# An antibody Fv against a type II secretion system chaperone protein

The target is a type II secretion system chaperone protein, possibly a single domain of it, and the binder is an antibody Fv. Every structure and effect described here comes from computer prediction, not measurement.

Target sequence: MTQIYDASPKELAAMAQRYLRDGILSRATYCYERLMYLGCLRRTGYLRLALVYTKQGKDNAAERVLNRYRAIYKY

Starting design: VH: QVQLQETGGGLVQPGGSMKISCVTSGFDLSKYYSSWVRQSPGKGLEWVAEITKQSNGGTTYYAPSVKGRFTVSRDDSQNMVYLQMNNLRAEDTGIYYCAQGKLLIQAMIYWGQGTTVTVSS VL: DIVLTQTPLTLPVSPGQRATISCRASQSLRLLLIDLLNWYQQKPGQPPKLLVHAATTLASGVPARFSGSGSGTDFTLTIHPVEPEDFATYYCQQDYEGPPTFGGGTKLEIK

Computed backbone of the complex, before any changes:
């Protein structure tokens, strides 16, 4: 298993999408949050993270991510 | 029962200032982002300003046509949203609605009755 | 700014019939799995009322005779059967990019 802590932003993005596709929401969350912390989360990545939070019933977290998305990309 | 009512509209001369308010009841305002949308016969519906929830930083956004002249604010403890309008122009004339939305829906769920602002010499 | 073009401007229809209102966006409103297009109803002297969000999702309390469809740049609001209380002006609105913008409206009139 590739060590998630050593993964590059490109690797984290690919892993996050695979985890989301496979329904492994906790690992998808970690990858997207890591990307966001690194300043490497792209436009669609914010929306995918919000989706992952929504699937977990974490509406407040989904809303915070959407708020961040709108500040960066919408306005 | 959800209620929203804008107040403070009226006649004002170009270059003047006006503050309008949105009085809300029957729901928890702190859980919504707030927008001002105006309507005129010539331009239809036009988004003017937005203020996010305080839990999301209370960040404000403005249409280019009003940026630098208008200030949106909120007081959740008093169930109020405000719009301070300075250096008013004729093209600011219209009916001003306050509207409340949720980011997970990305749409305006509750709308007030509107207040008319007329900017005329 | 994203321009929304609604057609027709005026739609005469008899109660009981089907009404179809179109909204075309100047660019795709598709964001991941969602189209960020909303529909509002406005009766004279009243504020807009949310009918549809995310192109296809009915707002709470909206009758099933309303439906939204389409994706990308082409969207449709359908009312079937039209009831007397449905005669109003309908607006599409995008929340995809830049300032939110509205269509010019479609006035549904009794034929």
């Amino acid at each position: 298993m590739t060590q998630i802590y050593d993964a590059s932003p490109k690797e984290l993005a690919a892993m996050a999408q695979r985890y989301l596709r496979d329904g492994i929401l906790s690992r998808a969350t970690y990858c997207y949050e890591r990307l966001m912390y690194l300043g490497c989360l792209r436009r669609t990545g914010y929306l995918r993270l919000a989706l992952v939070y929504t699937k977990q019933g974490k509406d407040n977290a989904a809303e915070r991510v959407l708020n961040r998305y709108r500040a960066i990309y919408k306005y | 029962q959800v209620q929203l009512q804008e107040t403070g509209g009226g006649l004002v001369q170009p270059g003047g200032s006006m503050k309008i308010s949105c009085v809300t009841s029957g729901f928890d305002l702190s859980k919504y982002y707030s927008s001002w949308v105006r309507q005129s016969p010539g331009k239809g519906l036009e988004w003017v300003a937005e203020i996010t929830k305080q839990s999301n930083g209370g960040t404000t956004y403005y249409a280019p046509s009003v940026k630098g002249r208008f200030t949106v604010s909120r007081d959740d403890s008093q169930n109020m949203v405000y719009l301070q309008m300075n250096n008013l122009r004729a093209e600011d004339t219209g009916i001003y609605y306050c509207a409340q939305g949720k980011l997970l829906i990305q749409a305006m769920i509750y709308w007030g009755q509107g207040t008319t602002v007329t900017v005329s010499s | 700014d994203i321009v929304l073009t609604q057609t027709p401007l005026t739609l005469p229809v008899s109660p009981g019939q089907r009404a179809t209102i179109s909204c075309r966006a100047s660019q795709s409103l598709r964001l991941l799995l969602i189209d960020l297009l909303n529909w509002y109803q406005q009766k004279p002297g009243q504020p807009p009322k949310l009918l549809v969000h995310a192109a296809t999702t009915l707002a709470s309390g909206v009758p099933a005779r309303f439906s939204g469809s389409g994706s990308g740049t082409d969207f449709t609001l359908t009312i079937h059967p039209v009831e007397p209380e449905d005669f109003a002006t309908y607006y599409c609105q995008q929340d995809y990019e830049g300032p939110p913008t509205f269509g010019g409206g479609t006035k549904l009139e009794i034929k």

Numbering runs sequentially along each chain, not by an antibody scheme. Binder residues are labelled VH or VL; all others are the target's.

The starting design sits against the target's C-terminal helices. VL Leu31 and Leu32 lie on target Leu47, while VH Leu103 and Leu104 cover the helix around target Glu63, which pairs with VH Lys53. Near the target's tail, VH Glu50 forms a salt bridge with Arg70, and VL Asp95 with Arg70 and Lys74. VH Trp47 and Tyr61 rest against the target's final residue, Tyr75.

## The VL loops and the VH contacts

Trial 1 changes VL leucine 31 to phenylalanine and VL glutamate 97 to tyrosine. The leucine packs against target Leu47 and Tyr69, and the glutamate pairs with target Arg43. The variant is predicted to be less able to bind, and the running best stays. No reliable pose emerges, so crowding by the rings and loss of the charge pair are only possible causes.

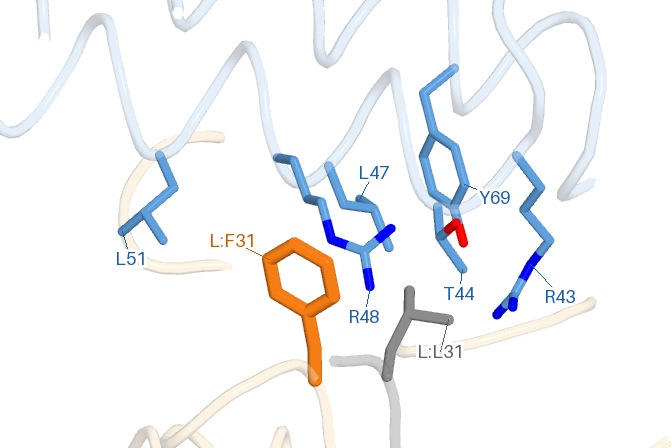
VL leucine 31 to phenylalanine near target Arg43, Leu47 and Tyr69, with the old side chain gray, the new one orange and target residues blue. Only one of the repeated predictions is pictured each time, with dashes for its possible hydrogen bonds; some don't hold up in repeat predictions, and the text doesn't count them.

Trial 2 changes VL leucine 32 to valine, aspartate 95 to asparagine and glycine 98 to serine. These contact, respectively, target Leu47 and Arg48, the Arg70 and Lys74 pair, and the backbone of Lys74. The predicted binding verdict is much worse, and the set is dropped. The binder's placement becomes uncertain. Shorter hydrophobic reach, a lost charge or a less accommodating backbone could each contribute.

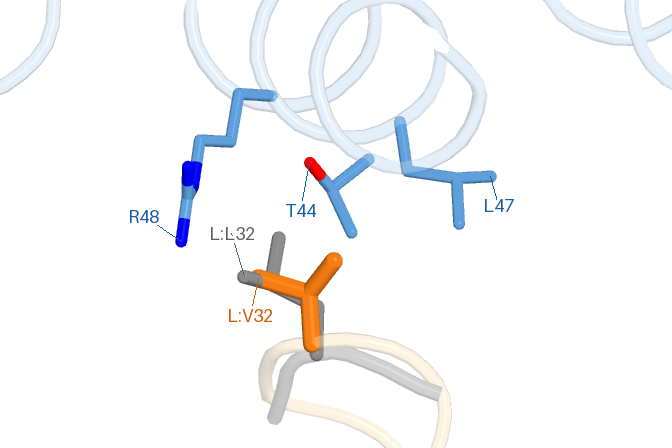
VL leucine 32 to valine, near target Thr44, Leu47 and Arg48.

Trial 3 changes VH glutamate 50 to lysine and VH leucine 104 to phenylalanine. The glutamate pairs with target Arg70 and hydrogen-bonds to Tyr75; the leucine lies on target Asp59 and Ala62. Calculations indicate that this strongly disfavors complex formation, so neither is kept. There is no dependable pose, but removing Arg70's acidic partner and putting a positive charge there is a plausible cause.

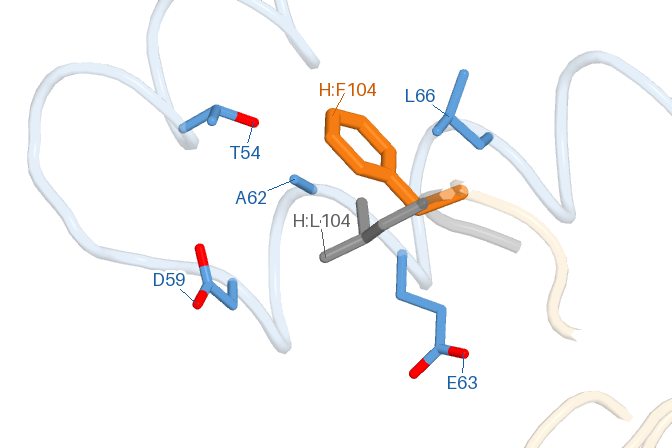
VH leucine 104 to phenylalanine, near target Asp59, Ala62 and Glu63.

## The edges of CDR-L1, CDR-H3 and CDR-L3

Trial 4 changes VL arginine 30 to serine and VL leucine 36 to phenylalanine. Neither original residue touches the target consistently. The variant is predicted to outperform the running best and replaces it. VL Ser30 makes no lasting contact and Phe36 only grazes target Leu47, but VL Leu31 trades target Tyr69 for Arg43 and Thr44. The loop may settle better, or benefit from carrying less positive charge near a basic surface.

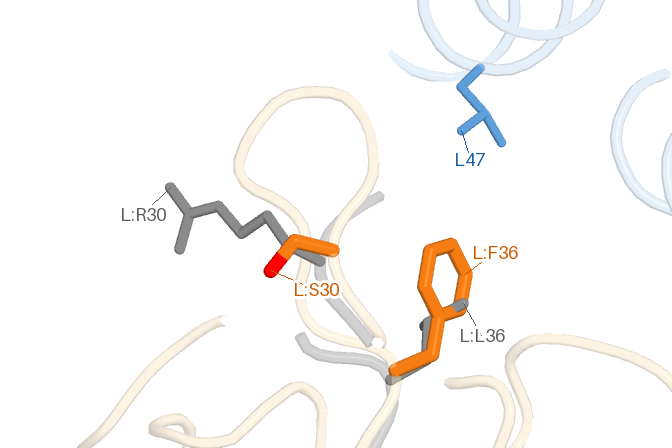
VL leucine 36 to phenylalanine and arginine 30 to serine, with target Leu47.

Trial 5 changes VH lysine 102 to arginine and VL tyrosine 96 to phenylalanine. The lysine only brushes target Glu63, as the tyrosine does target Arg43 and Lys74. The pair is expected to leave the binder better able to bind, and both carry forward. VL Phe96 stays marginal, while VH Arg102 forms a salt bridge with Glu63. VH Leu103 and Leu104 gain backbone hydrogen bonds to Glu63 too, though Leu104 loses target Ala62. Arginine's long reach and broad charged group may explain the gain, but it is not tested alone.

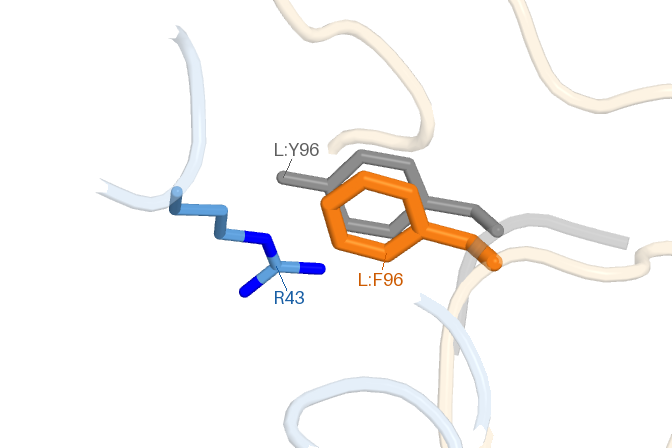
VL tyrosine 96 to phenylalanine, beside target Arg43.

## Around target Leu47 and the tail

Trial 6 changes VL isoleucine 34 to phenylalanine and VL proline 100 to leucine. The isoleucine grazes target Leu47, and the proline packs against target Lys74. Predicted binding worsens, and the running best stands. VL Phe34 and Phe36 now pack on Leu47, Leu100 skims target Tyr75, and VL Asp95 and Phe96 gain backbone hydrogen bonds. However, VH Leu103 and Leu104 lose theirs to target Glu63, and VH Gln106 loses a hydrogen bond to target Arg70. Closer VL contact may come at the expense of VH.

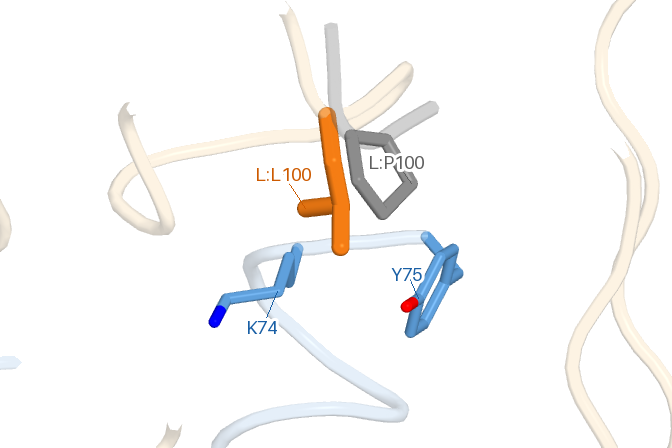
VL proline 100 to leucine, near target Lys74 and Tyr75.

Trial 7 changes VH threonine 52 to methionine, VL leucine 32 to phenylalanine and VL proline 100 to leucine. The threonine grazes target Asn67, the leucine covers target Thr44, Leu47 and Arg48, and the proline meets Lys74. Calculations indicate that the set favors complex formation, and it becomes the running best.

VH Met52 packs against target Arg70, and VL Phe32 extends its position's coverage to target Leu51. VL Leu100 only skims Arg70 and Tyr75. Contacts around Lys74 rearrange, with VH Gln106 gaining a hydrogen bond there, and VL Glu97 loses its salt bridge to target Arg43. Broader hydrophobic packing probably helps. VL Leu100 appears in both this trial and the previous one, so its own effect is unclear.

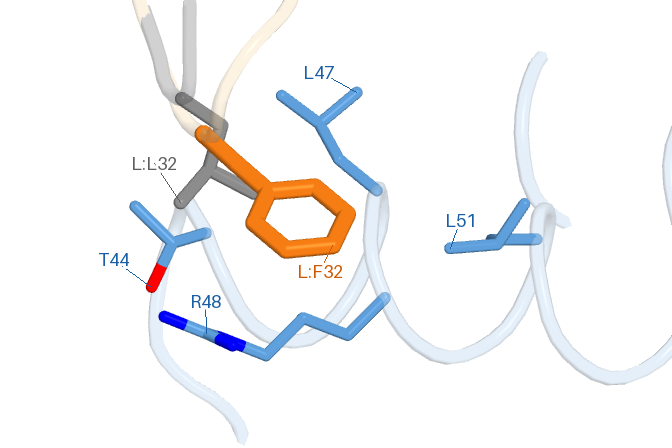
VL leucine 32 to phenylalanine, with target Thr44, Leu47, Arg48 and Leu51.

## Facing target Arg70 and Lys74

Trial 8 changes VL glutamate 97 to tryptophan and VL glycine 98 to tyrosine. The glutamate now only brushes target Lys74, while the glycine hydrogen-bonds to it backbone to backbone. The variant is predicted to fall far below the running best and is discarded. It has no trustworthy pose. Close backbone contact may leave little room for a side chain at VL 98, which would also fit the serine in trial 2.

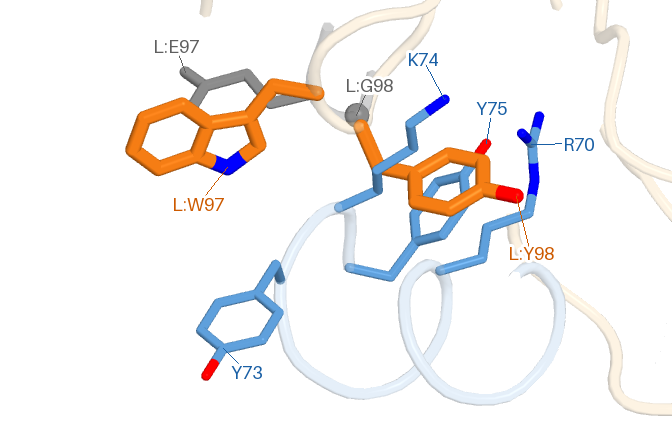
VL glycine 98 to tyrosine and glutamate 97 to tryptophan, laid onto the earlier design's pose near target Tyr73, Lys74 and Tyr75.

Trial 9 changes VH tyrosine 33 to arginine and VL aspartate 95 to glutamate. The tyrosine grazes target Arg70; the aspartate pairs with Arg70 and Lys74 and makes a backbone hydrogen bond with the latter. The variant is expected to be far less able to bind and is set aside. Its placement is unresolved. The arginine may repel Arg70, or the longer acid may misplace its charge.

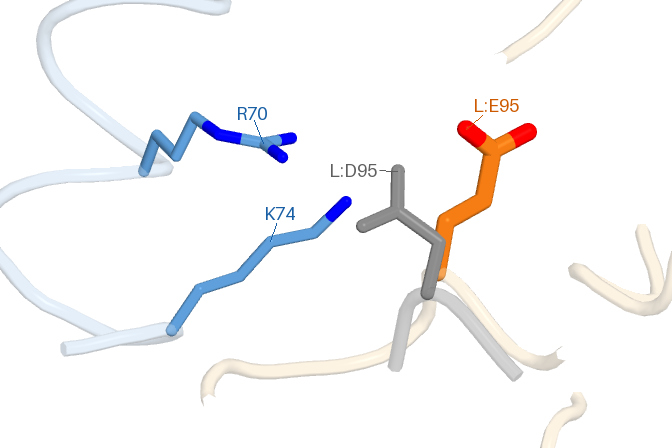
VL aspartate 95 to glutamate, laid onto the earlier design's pose beside target Arg70 and Lys74.

Trial 10 changes VH glutamate 50 to tyrosine and VL aspartate 95 to asparagine. Both acids pair with target Arg70, with the glutamate also holding target Tyr75 and the aspartate Lys74. The computed binding verdict is much worse, and neither carries forward. No convincing pose results. Both replacements can hydrogen-bond, but that probably cannot make up for the lost negative charge.

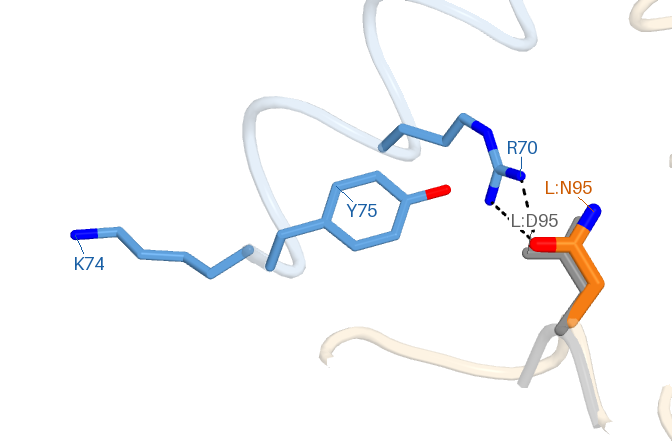
VL aspartate 95 to asparagine, near target Arg70, Lys74 and Tyr75.

## VH 50 and the leucine contacts

Trial 11 changes VH glutamate 50 to histidine and VL leucine 31 to isoleucine. The glutamate engages target Arg70 and Tyr75, and the leucine lies across target Arg43, Thr44 and Leu47. Calculations indicate that the pair strongly disfavors complex formation, so it is dropped. The pose is uncertain. Histidine cannot supply the negative charge, and isoleucine's branching near the backbone may alter the packing.

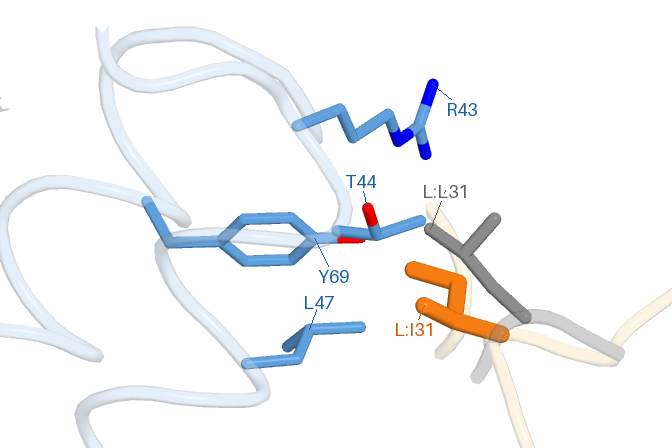
VL leucine 31 to isoleucine, laid onto the earlier design's pose near target Arg43, Thr44 and Leu47.

Trial 12 changes VH glutamate 50 to tyrosine, VH leucine 104 to phenylalanine and VL leucine 31 to serine. These contact, respectively, target Arg70 and Tyr75; Asp59, Ala62 and Glu63; and Arg43, Thr44 and Leu47. The variant is predicted to underperform the running best by a wide margin and is not kept. With no reliable placement and separate patches disturbed at once, the cause cannot be assigned.

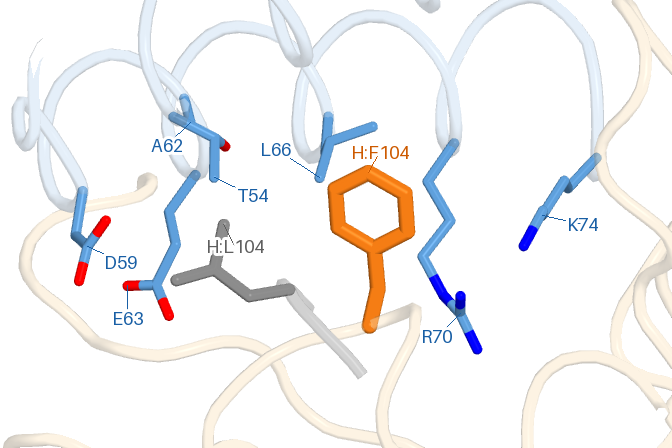
VH leucine 104 to phenylalanine, laid onto the earlier design's pose near target Asp59, Ala62 and Glu63.

Trial 13 changes VH leucine 104 to tyrosine, VL leucine 31 to valine and VL phenylalanine 96 to aspartate. The leucines make the contacts just described, and the phenylalanine grazes target Arg43 and Lys74. The variant is predicted to be much less able to bind, leaving the running best in place. VL Asp96 gains a salt bridge with Arg43, but VH Tyr104 retains only target Glu63, and VL Val31 loses target Thr44. An exposed charge pair may be poor compensation for lost packing.

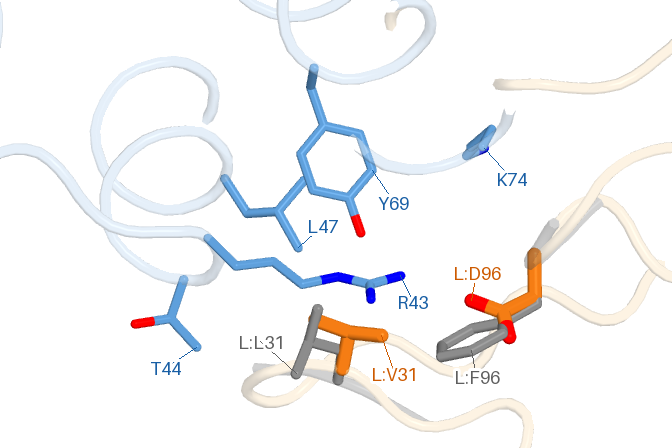
VL leucine 31 to valine and phenylalanine 96 to aspartate, with target Arg43, Thr44, Leu47 and Lys74.

## The basic patch and the CDR-H3 tip

Trial 14 changes VH methionine 52 to phenylalanine, VL glycine 98 to alanine and VL leucine 100 to tryptophan. The methionine packs on target Arg70, the glycine bonds to the Lys74 backbone, and the leucine skims Arg70 and Tyr75. Predicted binding worsens sharply, and the set is discarded. No pose is dependable, but every substitution adds bulk, which may crowd the target's tail.

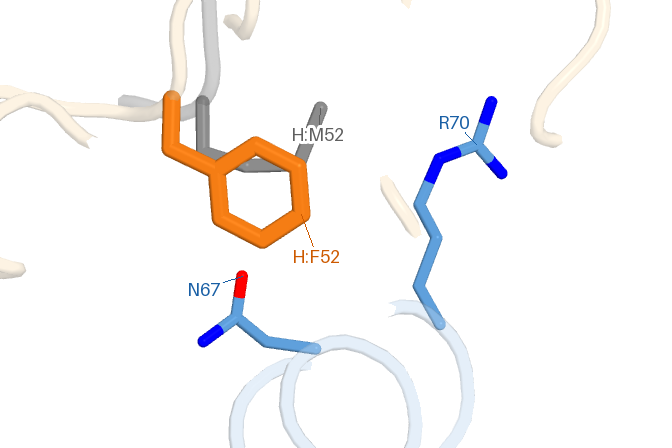
VH methionine 52 to phenylalanine, laid onto the earlier design's pose near target Asn67 and Arg70.

Trial 15 changes VH glutamate 50 to leucine and VH leucine 104 to isoleucine. The glutamate holds target Arg70 and Tyr75, and the leucine covers target Asp59, Ala62 and Glu63. Calculations indicate that complex formation is strongly disfavored, and neither is retained. The placement is again unclear. Leucine at VH 50 offers neither a salt bridge nor a side-chain hydrogen bond, probably a greater disruption than the isomer swap at VH 104.

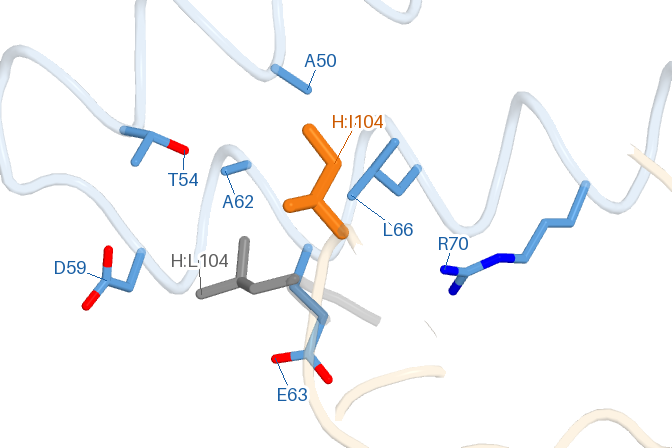
VH leucine 104 to isoleucine, near target Asp59, Ala62, Glu63 and Leu66.

Trial 16 changes VH leucine 104 to histidine and VL aspartate 95 to glycine. The leucine sits on target Asp59, Ala62 and Glu63, and the aspartate pairs with target Arg70 and Lys74. The variant is predicted to trail the running best by far and is dropped. It yields no credible pose. Losing the acid and replacing a hydrophobic contact with a polar ring could both matter.

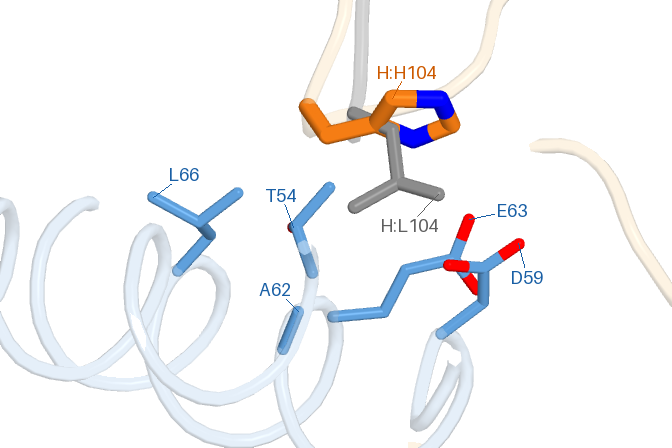
VH leucine 104 to histidine, laid onto the earlier design's pose near target Asp59, Ala62 and Glu63.

## The final complex

The overall best is the design from trial 7, carrying VH Met52 and Arg102 and VL Ser30, Phe32, Phe36, Phe96 and Leu100. It is predicted to bind far better than the starting design, with moderate confidence in the modelled interface.

Final design: VH: QVQLQETGGGLVQPGGSMKISCVTSGFDLSKYYSSWVRQSPGKGLEWVAEIMKQSNGGTTYYAPSVKGRFTVSRDDSQNMVYLQMNNLRAEDTGIYYCAQGRLLIQAMIYWGQGTTVTVSS VL: DIVLTQTPLTLPVSPGQRATISCRASQSLSLFLIDFLNWYQQKPGQPPKLLVHAATTLASGVPARFSGSGSGTDFTLTIHPVEPEDFATYYCQQDFEGPLTFGGGTKLEIK

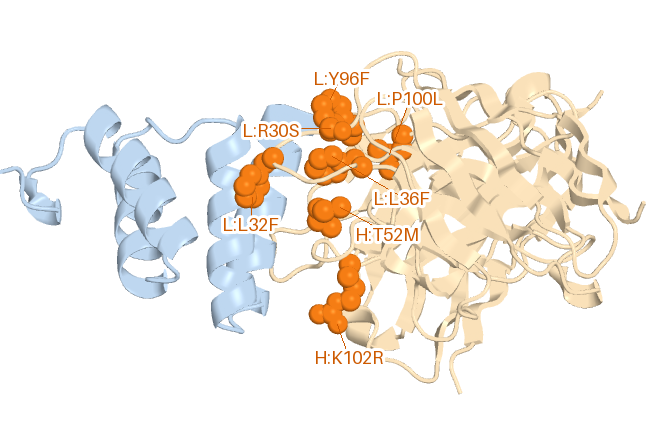
The whole final complex, with the target pale blue, the binder pale orange and side chains that differ from the start as orange spheres.

## What this target wants from a binder

The predictions favor acids facing target Arg70 and Lys74, specifically glutamate at VH 50 and aspartate at VL 95, with glycine at VL 98 against the Lys74 backbone. Target Glu63 suits positive partners, VH Lys53 and Arg102.

They also favor hydrophobic cover. VL Leu31, Phe32, Ile34 and Phe36 surround target Leu47; VH Leu103 and Leu104 lie along the Glu63 helix; VH Met52 rests on Arg70; and VH Trp47 and Tyr61 meet target Tyr75.

The predictions argue against replacing either acid, adding a side chain at VL 98, or exchanging the leucines at VL 31 and VH 104, even for similar residues. Every such variant fares worse, although substitutions always come in groups, so each position's role remains an inference. The gains come from enlarging packing and filling in weak contacts while keeping those central residues.